# Designing an antibody Fv against a Bacillota eL8/eL30/eS12/Gadd45 domain protein

The target is a ribosomal protein eL8/eL30/eS12/Gadd45 domain-containing protein from Bacillota.

Target sequence: MERLNSKPHVVGLKQSGKAVRSGTAELAYIARDADMHVVFPFEKLCETKNIPIVYVNNMKELAKACRVDVPTAVAVLLTK

Starting Fv, numbered sequentially along each chain: VH: EVKLVESGGGLVQPGGSLRLACATSGFDFDDFGLSWVRQPPGKALEWLGFIAMEVLEFTTEYSASVKGRFTISRDNSQSSLYLQMNTLRAEDSATYYCARTDEEEPSIFEYWGQGTLVTVSA VL: DIVMTQSPSSLAVSAGEKVTMNCKSSQSLLVEFIGKNRLAWYQQKPGQSPKLLIYWGSTRYSGVPDRFTGSGSGTDFALTISSVQAEDLAVYYCKQSNSPITFGGGTKLEIK

Backbone model:
Amino acid sequence: MERLNSKPHVVGLKQSGKAVRSGTAELAYIARDADMHVVFPFEKLCETKNIPIVYVNNMKELAKACRVDVPTAVAVLLTK
Amino acid sequence: EVKLVESGGGLVQPGGSLRLACATSGFDFDDFGLSWVRQPPGKALEWLGFIAMEVLEFTTEYSASVKGRFTISRDNSQSSLYLQMNTLRAEDSATYYCARTDEEEPSIFEYWGQGTLVTVSA
Amino acid sequence: DIVMTQSPSSLAVSAGEKVTMNCKSSQSLLVEFIGKNRLAWYQQKPGQSPKLLIYWGSTRYSGVPDRFTGSGSGTDFALTISSVQAEDLAVYYCKQSNSPITFGGGTKLEIK
Repeated sequence: MERLNSKPHVVGLKQSGKAVRSGTAELAYIARDADMHVVFPFEKLCETKNIPIVYVNNMKELAKACRVDVPTAVAVLLTK
Repeated sequence: EVKLVESGGGLVQPGGSLRLACATSGFDFDDFGLSWVRQPPGKALEWLGFIAMEVLEFTTEYSASVKGRFTISRDNSQSSLYLQMNTLRAEDSATYYCARTDEEEPSIFEYWGQGTLVTVSA
Repeated sequence: DIVMTQSPSSLAVSAGEKVTMNCKSSQSLLVEFIGKNRLAWYQQKPGQSPKLLIYWGSTRYSGVPDRFTGSGSGTDFALTISSVQAEDLAVYYCKQSNSPITFGGGTKLEIK
């Protein structure tokens, strides 16, 4: 998760989904305690686009890594 | 103002098919997942399924009670949600609602339509 | 699937009285690191669609009067109406939001 702190990333389902679809995603992060109706569609998208997934323990830890103040279900590390 | 309006309900025989529509307005339809919920007369609410927004390639999930018989779809250009119901049974008789969810919590049903009645009777 | 059990199935009270209705889930609804439960309450007045009252166990939805309070955690939840009004005549449903979504059987509130 050190890479989220120092590299370009996007946070949230809509922005992360866009990055994965457009081919600008290097790596996806998914919190294990997120709502499965968020997680399941996003996992399927990442699998279809061959984007590797890193699971983090919870939304609070992912939010901290992304330096946002709200629980965060998903985030994506950008290639550029 | 957010609006959802269901249509397409009616009387149908067992084994038949029916297509429901949910016309929406007052919000950016493309940015939300949507659910179908039904309620048999005098009985509890039952969630039927969910469809994700376009950026998530319209991924669907269904309750066990309708999986394989019902199909959820959407047309973002028409801001409309659909429910295709096949192989209908008497126990499918209910009022059918569409509901808009929150982007981050798609299981919270913030806005509901007024419902459309489906009666499955021989 | 998570089973949601509501009690009582019905009750009748006079306007101005306090009412508590209960909802039990067969599994914990607590999201540990948020400290909130994936539990919502909906109100359905006669002839109307459901309306959201409470989400995350105890968070009041915008525009819901202060007399409605959601409480509880884990598997045991309650909806309390502190001073019942005539317009509160409805069936109240709890709903859990882990997959798949399930509703309780409802509690019918009548006003004498």

All structures and binding effects described here are computer predictions, not measurements.

## Design 1: heavy-chain D31S and V55T

In the starting design, our first reference, heavy-chain D31 in CDR-H1 forms a salt bridge with target K14, and V55 in CDR-H2 rests against target G17 and K18. What happens when D31S and V55T put small hydroxyl side chains at both positions?

Result: A large predicted loss, with no reliable binding pose. Removing a charge pair and making a nonpolar contact more polar could each hurt, but their effects cannot be separated here.

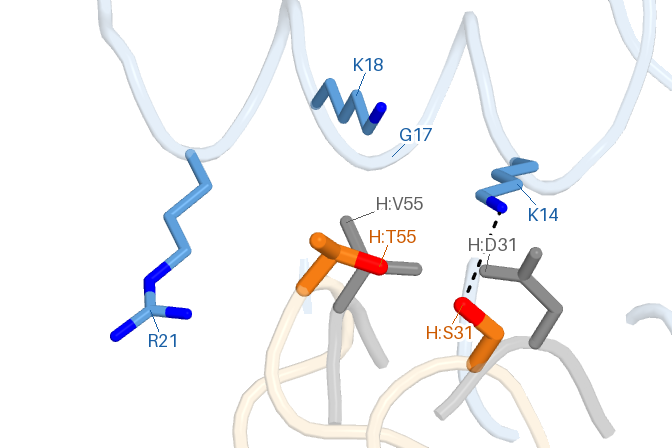
Heavy-chain D31S and V55T near target K14, G17, K18 and R21, with old side chains gray, new ones orange and target residues blue. Each close-up shows one of several predicted models, with close polar atoms joined by dashes; the text goes by what most predictions agree on, which may be fewer bonds.

## Design 2: heavy-chain F109L

Heavy-chain F109 in CDR-H3 has no consistent contact with the target. Does F109L, a smaller hydrophobic residue, matter?

Result: Predicted binding is essentially unchanged, and the reference stays. Leucine also stays clear of the target. Heavy-chain E105 no longer sits near the like-charged target D35, without evident benefit.

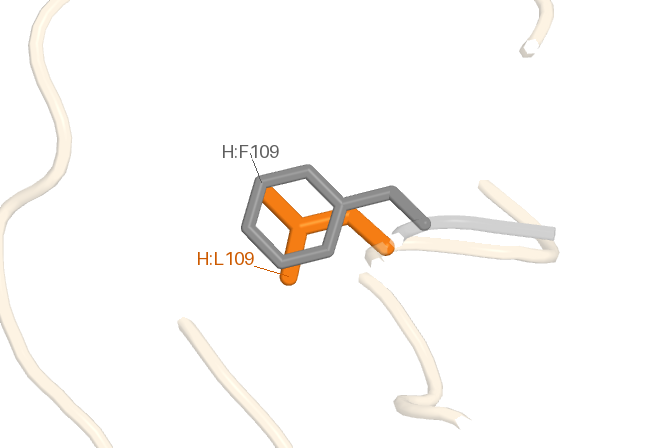
Heavy-chain F109L, with no target residue near enough to draw.

## Design 3: heavy-chain M53P and T59Y

In CDR-H2, heavy-chain M53 lies against target L13 and K14, while T59 meets target F40 and P41. How does the loop fare with a rigid proline and a large aromatic ring, M53P and T59Y?

Result: The pair brings a predicted gain and becomes the reference. P53 makes no lasting contact, while Y59 covers target F40 and P41 and reaches K44. A broad ring plausibly suits this largely nonpolar helix surface, though neither change is tested alone.

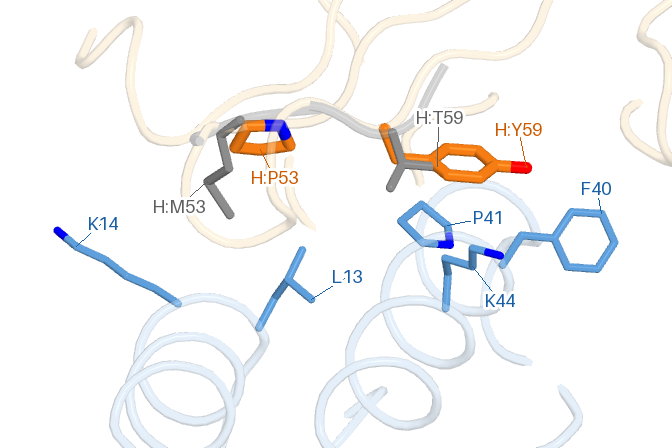
Heavy-chain M53P and T59Y with target L13, K14, F40, P41 and K44.

## Design 4: light-chain R38Y

Light-chain R38 in CDR-L1 hydrogen-bonds to the backbone of target A34, between the acidic D33 and D35. Can tyrosine do this job in R38Y?

Result: The change is dropped after a large predicted loss. Y38 bonds to the backbone of target D33 and touches D35, but heavy-chain W47 and S107 lose their contacts with target H37, and heavy-chain Y59 loses target K44. The acidic loop probably favors arginine's positive charge.

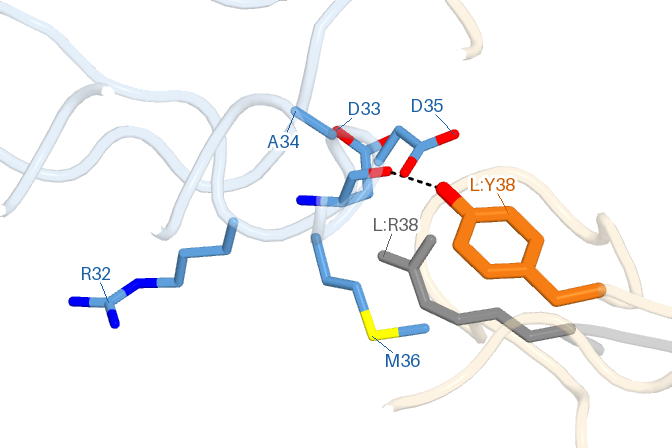
Light-chain R38Y beside target R32, D33, A34, D35 and M36.

## Design 5: heavy-chain P106R and light-chain R38Q

Heavy-chain P106 in CDR-H3 nestles against target D35, H37 and V38, and light-chain R38 bonds to the target A34 backbone. What if P106R adds a positive charge on one chain while R38Q removes one from the other?

Result: No dependable pose emerges, and the predicted loss is large, so neither change is kept. Arginine may be too bulky for proline's place, and glutamine, like tyrosine, lacks the charge that seems to suit the acidic loop. Either could be responsible.

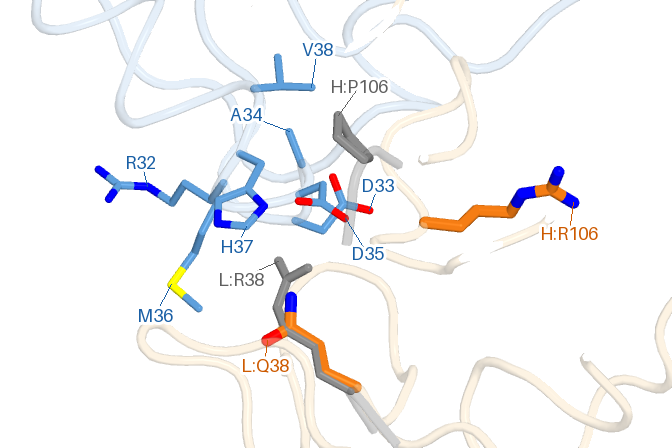
Heavy-chain P106R and light-chain R38Q overlaid on the reference's pose, near target D33, A34, D35, H37 and V38.

## Design 6: heavy-chain F50W and light-chain S99M

Heavy-chain F50 in CDR-H2 touches target H37, and light-chain S99 in CDR-L3 touches target F40. Do the larger side chains of F50W and S99M improve the fit?

Result: This is a predicted loss, and the reference stands. W50 adds target P41 and M99 adds target H37, but heavy-chain W47 loses its contact with H37, and heavy-chain E61 and S107 lose their hydrogen bonds to it. The combined bulk may disturb how the histidine sits.

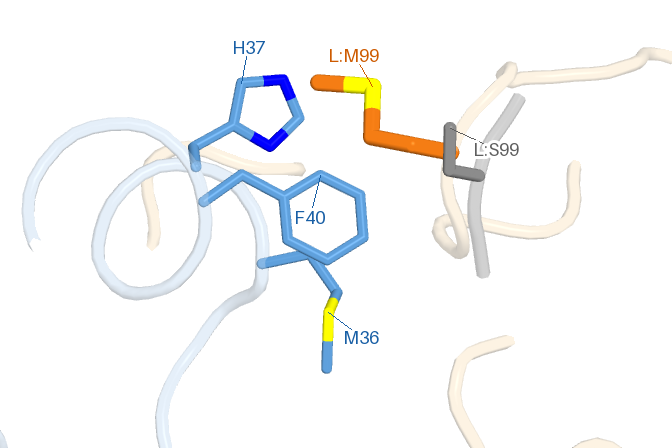
Light-chain S99M with target M36, H37 and F40.

## Design 7: heavy-chain E57R

Heavy-chain E57 in CDR-H2 lies against target L45 and R21 and forms salt bridges with R21 and K49. What does reversing its charge with E57R do?

Result: On its own, it causes a large predicted loss and leaves no credible pose. Arginine would face positively charged target residues, likely turning attraction into repulsion. E57 stays.

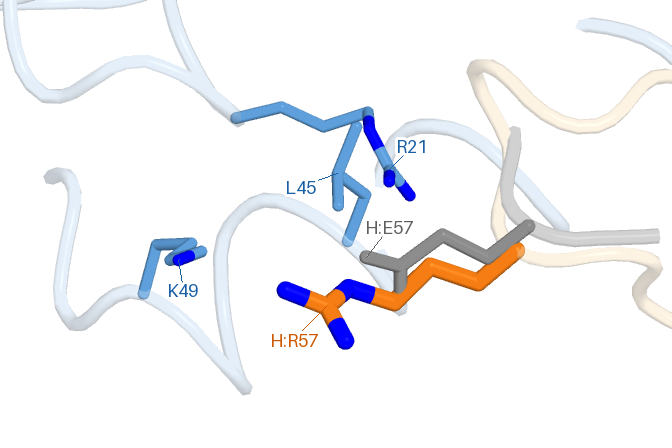
Heavy-chain E57R among target R21, L45 and K49.

## Design 8: heavy-chain V55D

In the reference, heavy-chain V55 sits against target K14, G17 and K18. Would the negative charge of V55D suit this lysine-rich helix?

Result: The predicted loss is large, so valine remains. D55 touches target K18 and gains a salt bridge with R21, but leaves K14 and G17. Heavy-chain E54 and E57 lose their bonds to target R21. The position seems to need a nonpolar group against the glycine and the lysines' hydrocarbon stems, and aspartate may compete with its neighbors for R21.

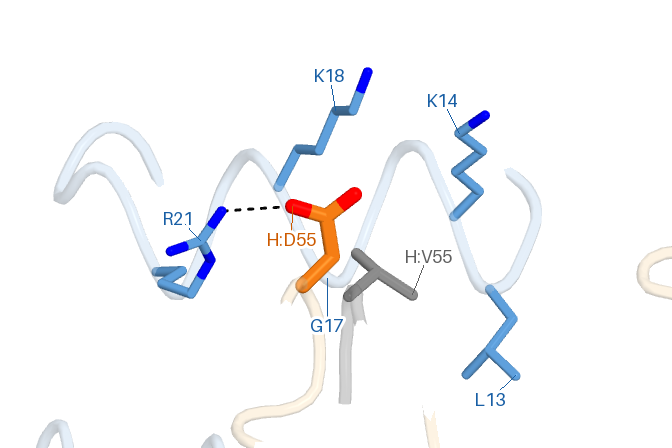
Heavy-chain V55D facing target K14, G17, K18 and R21.

## Design 9: heavy-chain E54G and light-chain N98L

Heavy-chain E54 in CDR-H2 hydrogen-bonds to target R21 through its backbone, and light-chain N98 in CDR-L3 only grazes target M36. Are these side chains replaceable, as in E54G and N98L?

Result: Together they give a large predicted loss and are discarded. G54 keeps the backbone bond, while L98 makes no regular contact. Light-chain I34 and R38 gain contacts, but heavy-chain W47 and E61 lose target H37, and heavy-chain S107 loses a backbone bond with target D35. Glycine might loosen CDR-H2 or leucine might shift CDR-L3; the contacts do not settle which.

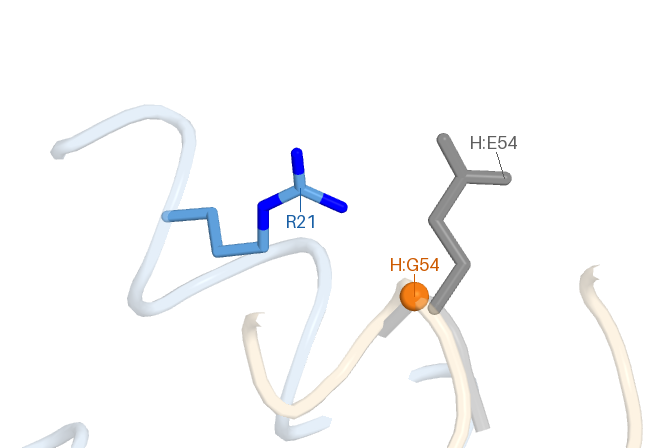
Heavy-chain E54G beside target R21.

## Design 10: heavy-chain F50Y and light-chain I34Q

Heavy-chain F50 contacts target H37, and light-chain I34 in CDR-L1 contacts target D33 and N58. What comes of adding hydrogen-bonding groups through F50Y and I34Q?

Result: There is no clear predicted change, and the reference holds. Y50 still meets target H37. Q34 bonds to target N58 and the N57 backbone, and light-chain K36 bonds to the target D33 backbone. However, heavy-chain W47 and Y59 lose target H37 and K44, respectively. The new bonds may merely offset these contacts or replace bonds to water.

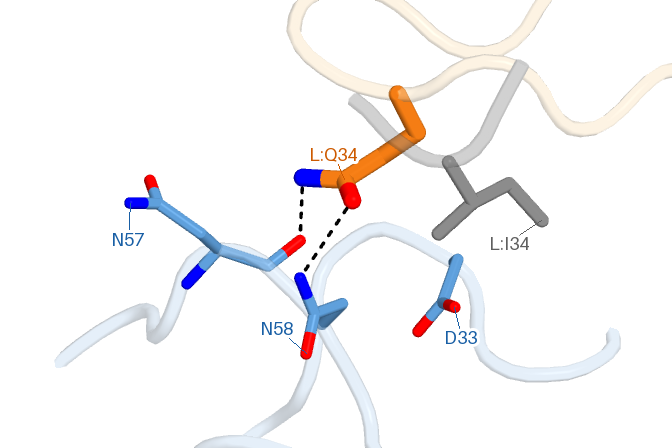
Light-chain I34Q with target D33, N57 and N58.

## Design 11: heavy-chain V55I and light-chain F33S

Heavy-chain V55 meets target K14, G17 and K18, while light-chain F33 in CDR-L1 lies against target R32 and N57. How does the design respond when V55I enlarges one and F33S shrinks the other?

Result: A predicted gain makes this the new reference. I55 touches target K14, and S33 hydrogen-bonds to target D33 and touches N58. Light-chain I34 and R38 now reach target P71 and D35, respectively, and heavy-chain E103 pairs with target K14. Some contacts go, including those of heavy-chain W47 and E61 with target H37. Serine may let CDR-L1 settle against the polar target loops, though this pair alone cannot assign credit.

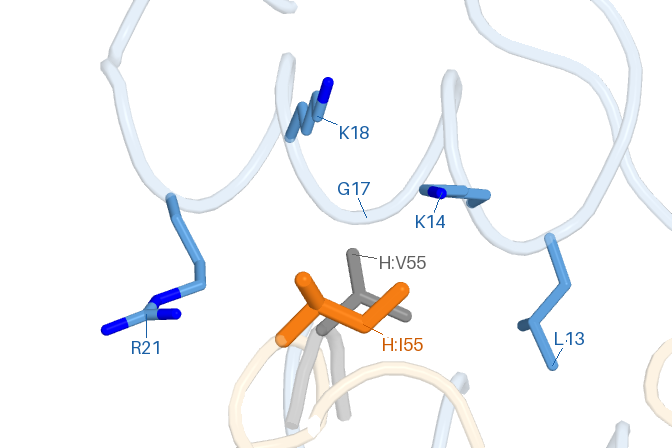
Heavy-chain V55I next to target L13, K14, G17, K18 and R21.

## Design 12: heavy-chain P53I

Heavy-chain P53 has no persistent contact with the target. What does the branched hydrophobic side chain of P53I do here?

Result: This single change yields a predicted gain and is carried forward as the reference. I53 lies against target K14, probably covering the nonpolar stem that proline does not engage. The gain comes despite heavy-chain L56 losing target F42 and heavy-chain E57 losing its salt bridge with target R21.

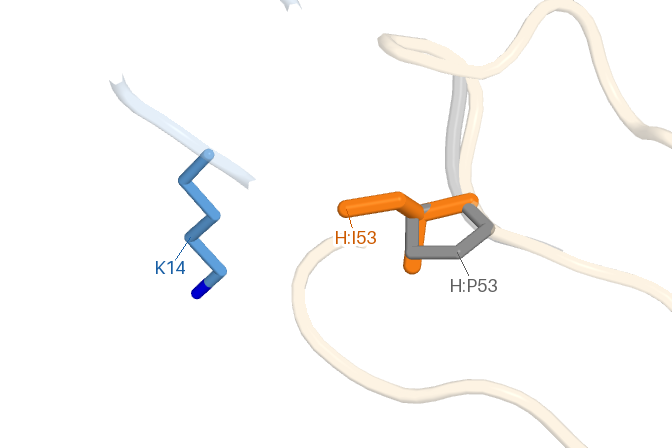
Heavy-chain P53I beside target K14.

## Design 13: heavy-chain A52S and E110D

Heavy-chain A52 in CDR-H2 touches target P41, whereas E110 in CDR-H3 has no regular target contact. Do the conservative changes A52S and E110D shift anything?

Result: Predicted binding stays about level, and neither is adopted. Neither S52 nor D110 holds a contact. Heavy-chain E104 gains bonds to the backbone of target L13 and K14, while heavy-chain D31 loses its salt bridge with K14, so the differences may cancel.

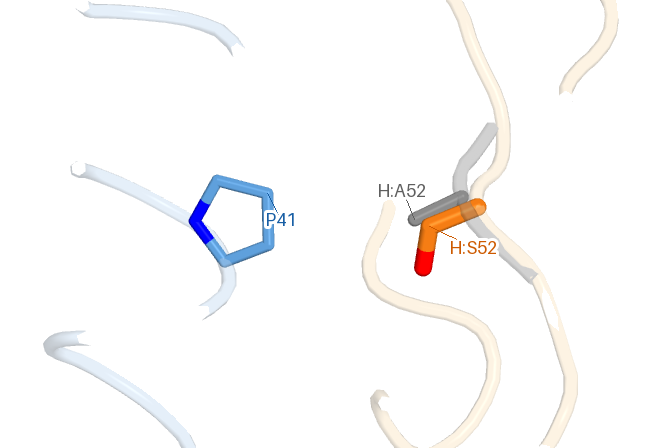
Heavy-chain A52S near target P41.

## Design 14: heavy-chain I55V

In the current reference, heavy-chain I55 spans target K14, G17 and K18. What happens when I55V restores the starting valine?

Result: The prediction hardly moves, and I55 is retained. V55 keeps target G17 and K18 but not K14. Either branched hydrophobic residue appears adequate, which suggests that light-chain F33S drove the gain in design 11, although position 53 has changed since then.

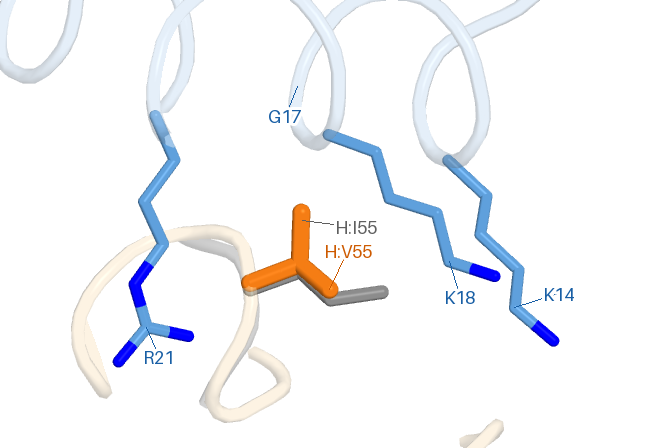
Heavy-chain I55V with target K14, G17, K18 and R21.

## Design 15: heavy-chain Y59T and E105S

Heavy-chain Y59 covers target F40, P41 and K44, and E105 in CDR-H3 sits close to the like-charged target D35. What is the net effect of restoring threonine with Y59T and removing that charge with E105S?

Result: The outcome is a predicted loss, leaving the reference in place. T59 touches the same target residues, and S105 makes no stable contact. Heavy-chain W47 and E61 regain target H37, while heavy-chain F50 loses target P41. Threonine may cover the patch less fully than tyrosine, but E105S could also contribute.

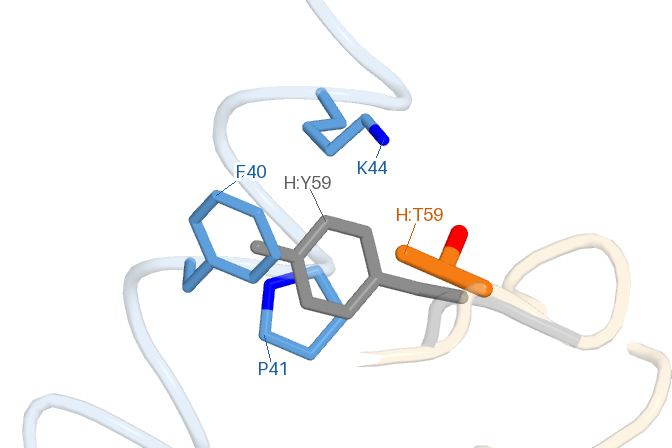
Heavy-chain Y59T against target F40, P41 and K44.

## Design 16: heavy-chain D31E and Y59S

Heavy-chain D31 forms a salt bridge with target K14, and Y59 lies across target F40, P41 and K44. How do a longer acid and a much smaller side chain, D31E and Y59S, compare?

Result: They produce a predicted loss and are not kept. E31 preserves the salt bridge, but S59 touches only target P41. Heavy-chain L56 and P106 gain contacts, while heavy-chain F50 loses target P41 and light-chain I101 loses target H37. The missing ring is the likelier cause, consistent with design 15, though it is not isolated.

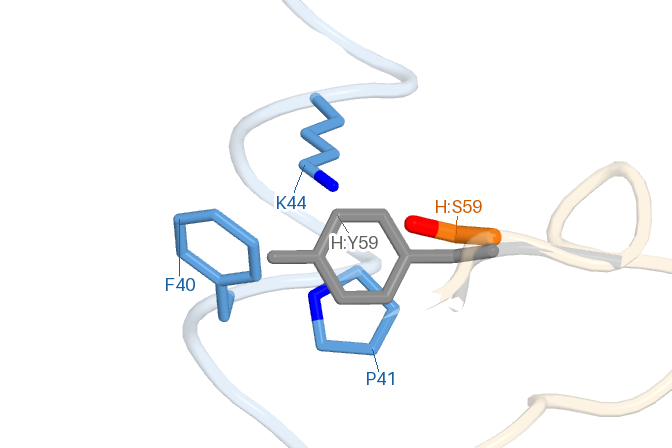
Heavy-chain Y59S with target F40, P41 and K44.

## The final design

Design 12 is the best overall, with a large predicted gain over the start and a confidently modelled interface. Relative to the start, it carries heavy-chain M53I, V55I and T59Y and light-chain F33S.

Final sequence: VH: EVKLVESGGGLVQPGGSLRLACATSGFDFDDFGLSWVRQPPGKALEWLGFIAIEILEFYTEYSASVKGRFTISRDNSQSSLYLQMNTLRAEDSATYYCARTDEEEPSIFEYWGQGTLVTVSA VL: DIVMTQSPSSLAVSAGEKVTMNCKSSQSLLVESIGKNRLAWYQQKPGQSPKLLIYWGSTRYSGVPDRFTGSGSGTDFALTISSVQAEDLAVYYCKQSNSPITFGGGTKLEIK

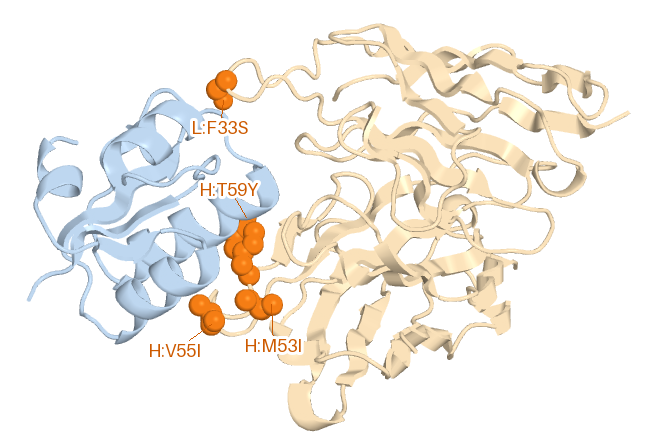
The final complex, with the target pale blue, the binder pale orange and side chains that differ from the start as orange spheres.

## What this target wants

Along the target's L13 to R21 helix, the predictions favor branched hydrophobic residues at heavy-chain 53 and 55, with L56 bridging to target P41. Acids belong around this patch: heavy-chain D31 pairs with target K14 and, more clearly important, heavy-chain E57 pairs with target K49.

On target F40, P41 and K44, they favor tyrosine at heavy-chain 59. Around target H37, they favor keeping heavy-chain F50, P106 and S107 and light-chain I101. At the acidic D33 to D35 loop of the target, they favor light-chain R38 and a small hydrogen-bonding residue such as light-chain S33.

The predictions argue against a positive charge at heavy-chain 57, an acid at heavy-chain 55 and an uncharged replacement for light-chain R38. Evidence from paired changes also cautions against shrinking heavy-chain Y59, crowding target H37, or combining heavy-chain E54G with light-chain N98L. A new hydrogen bond or salt bridge is no guarantee of a predicted gain when neighboring contacts give way.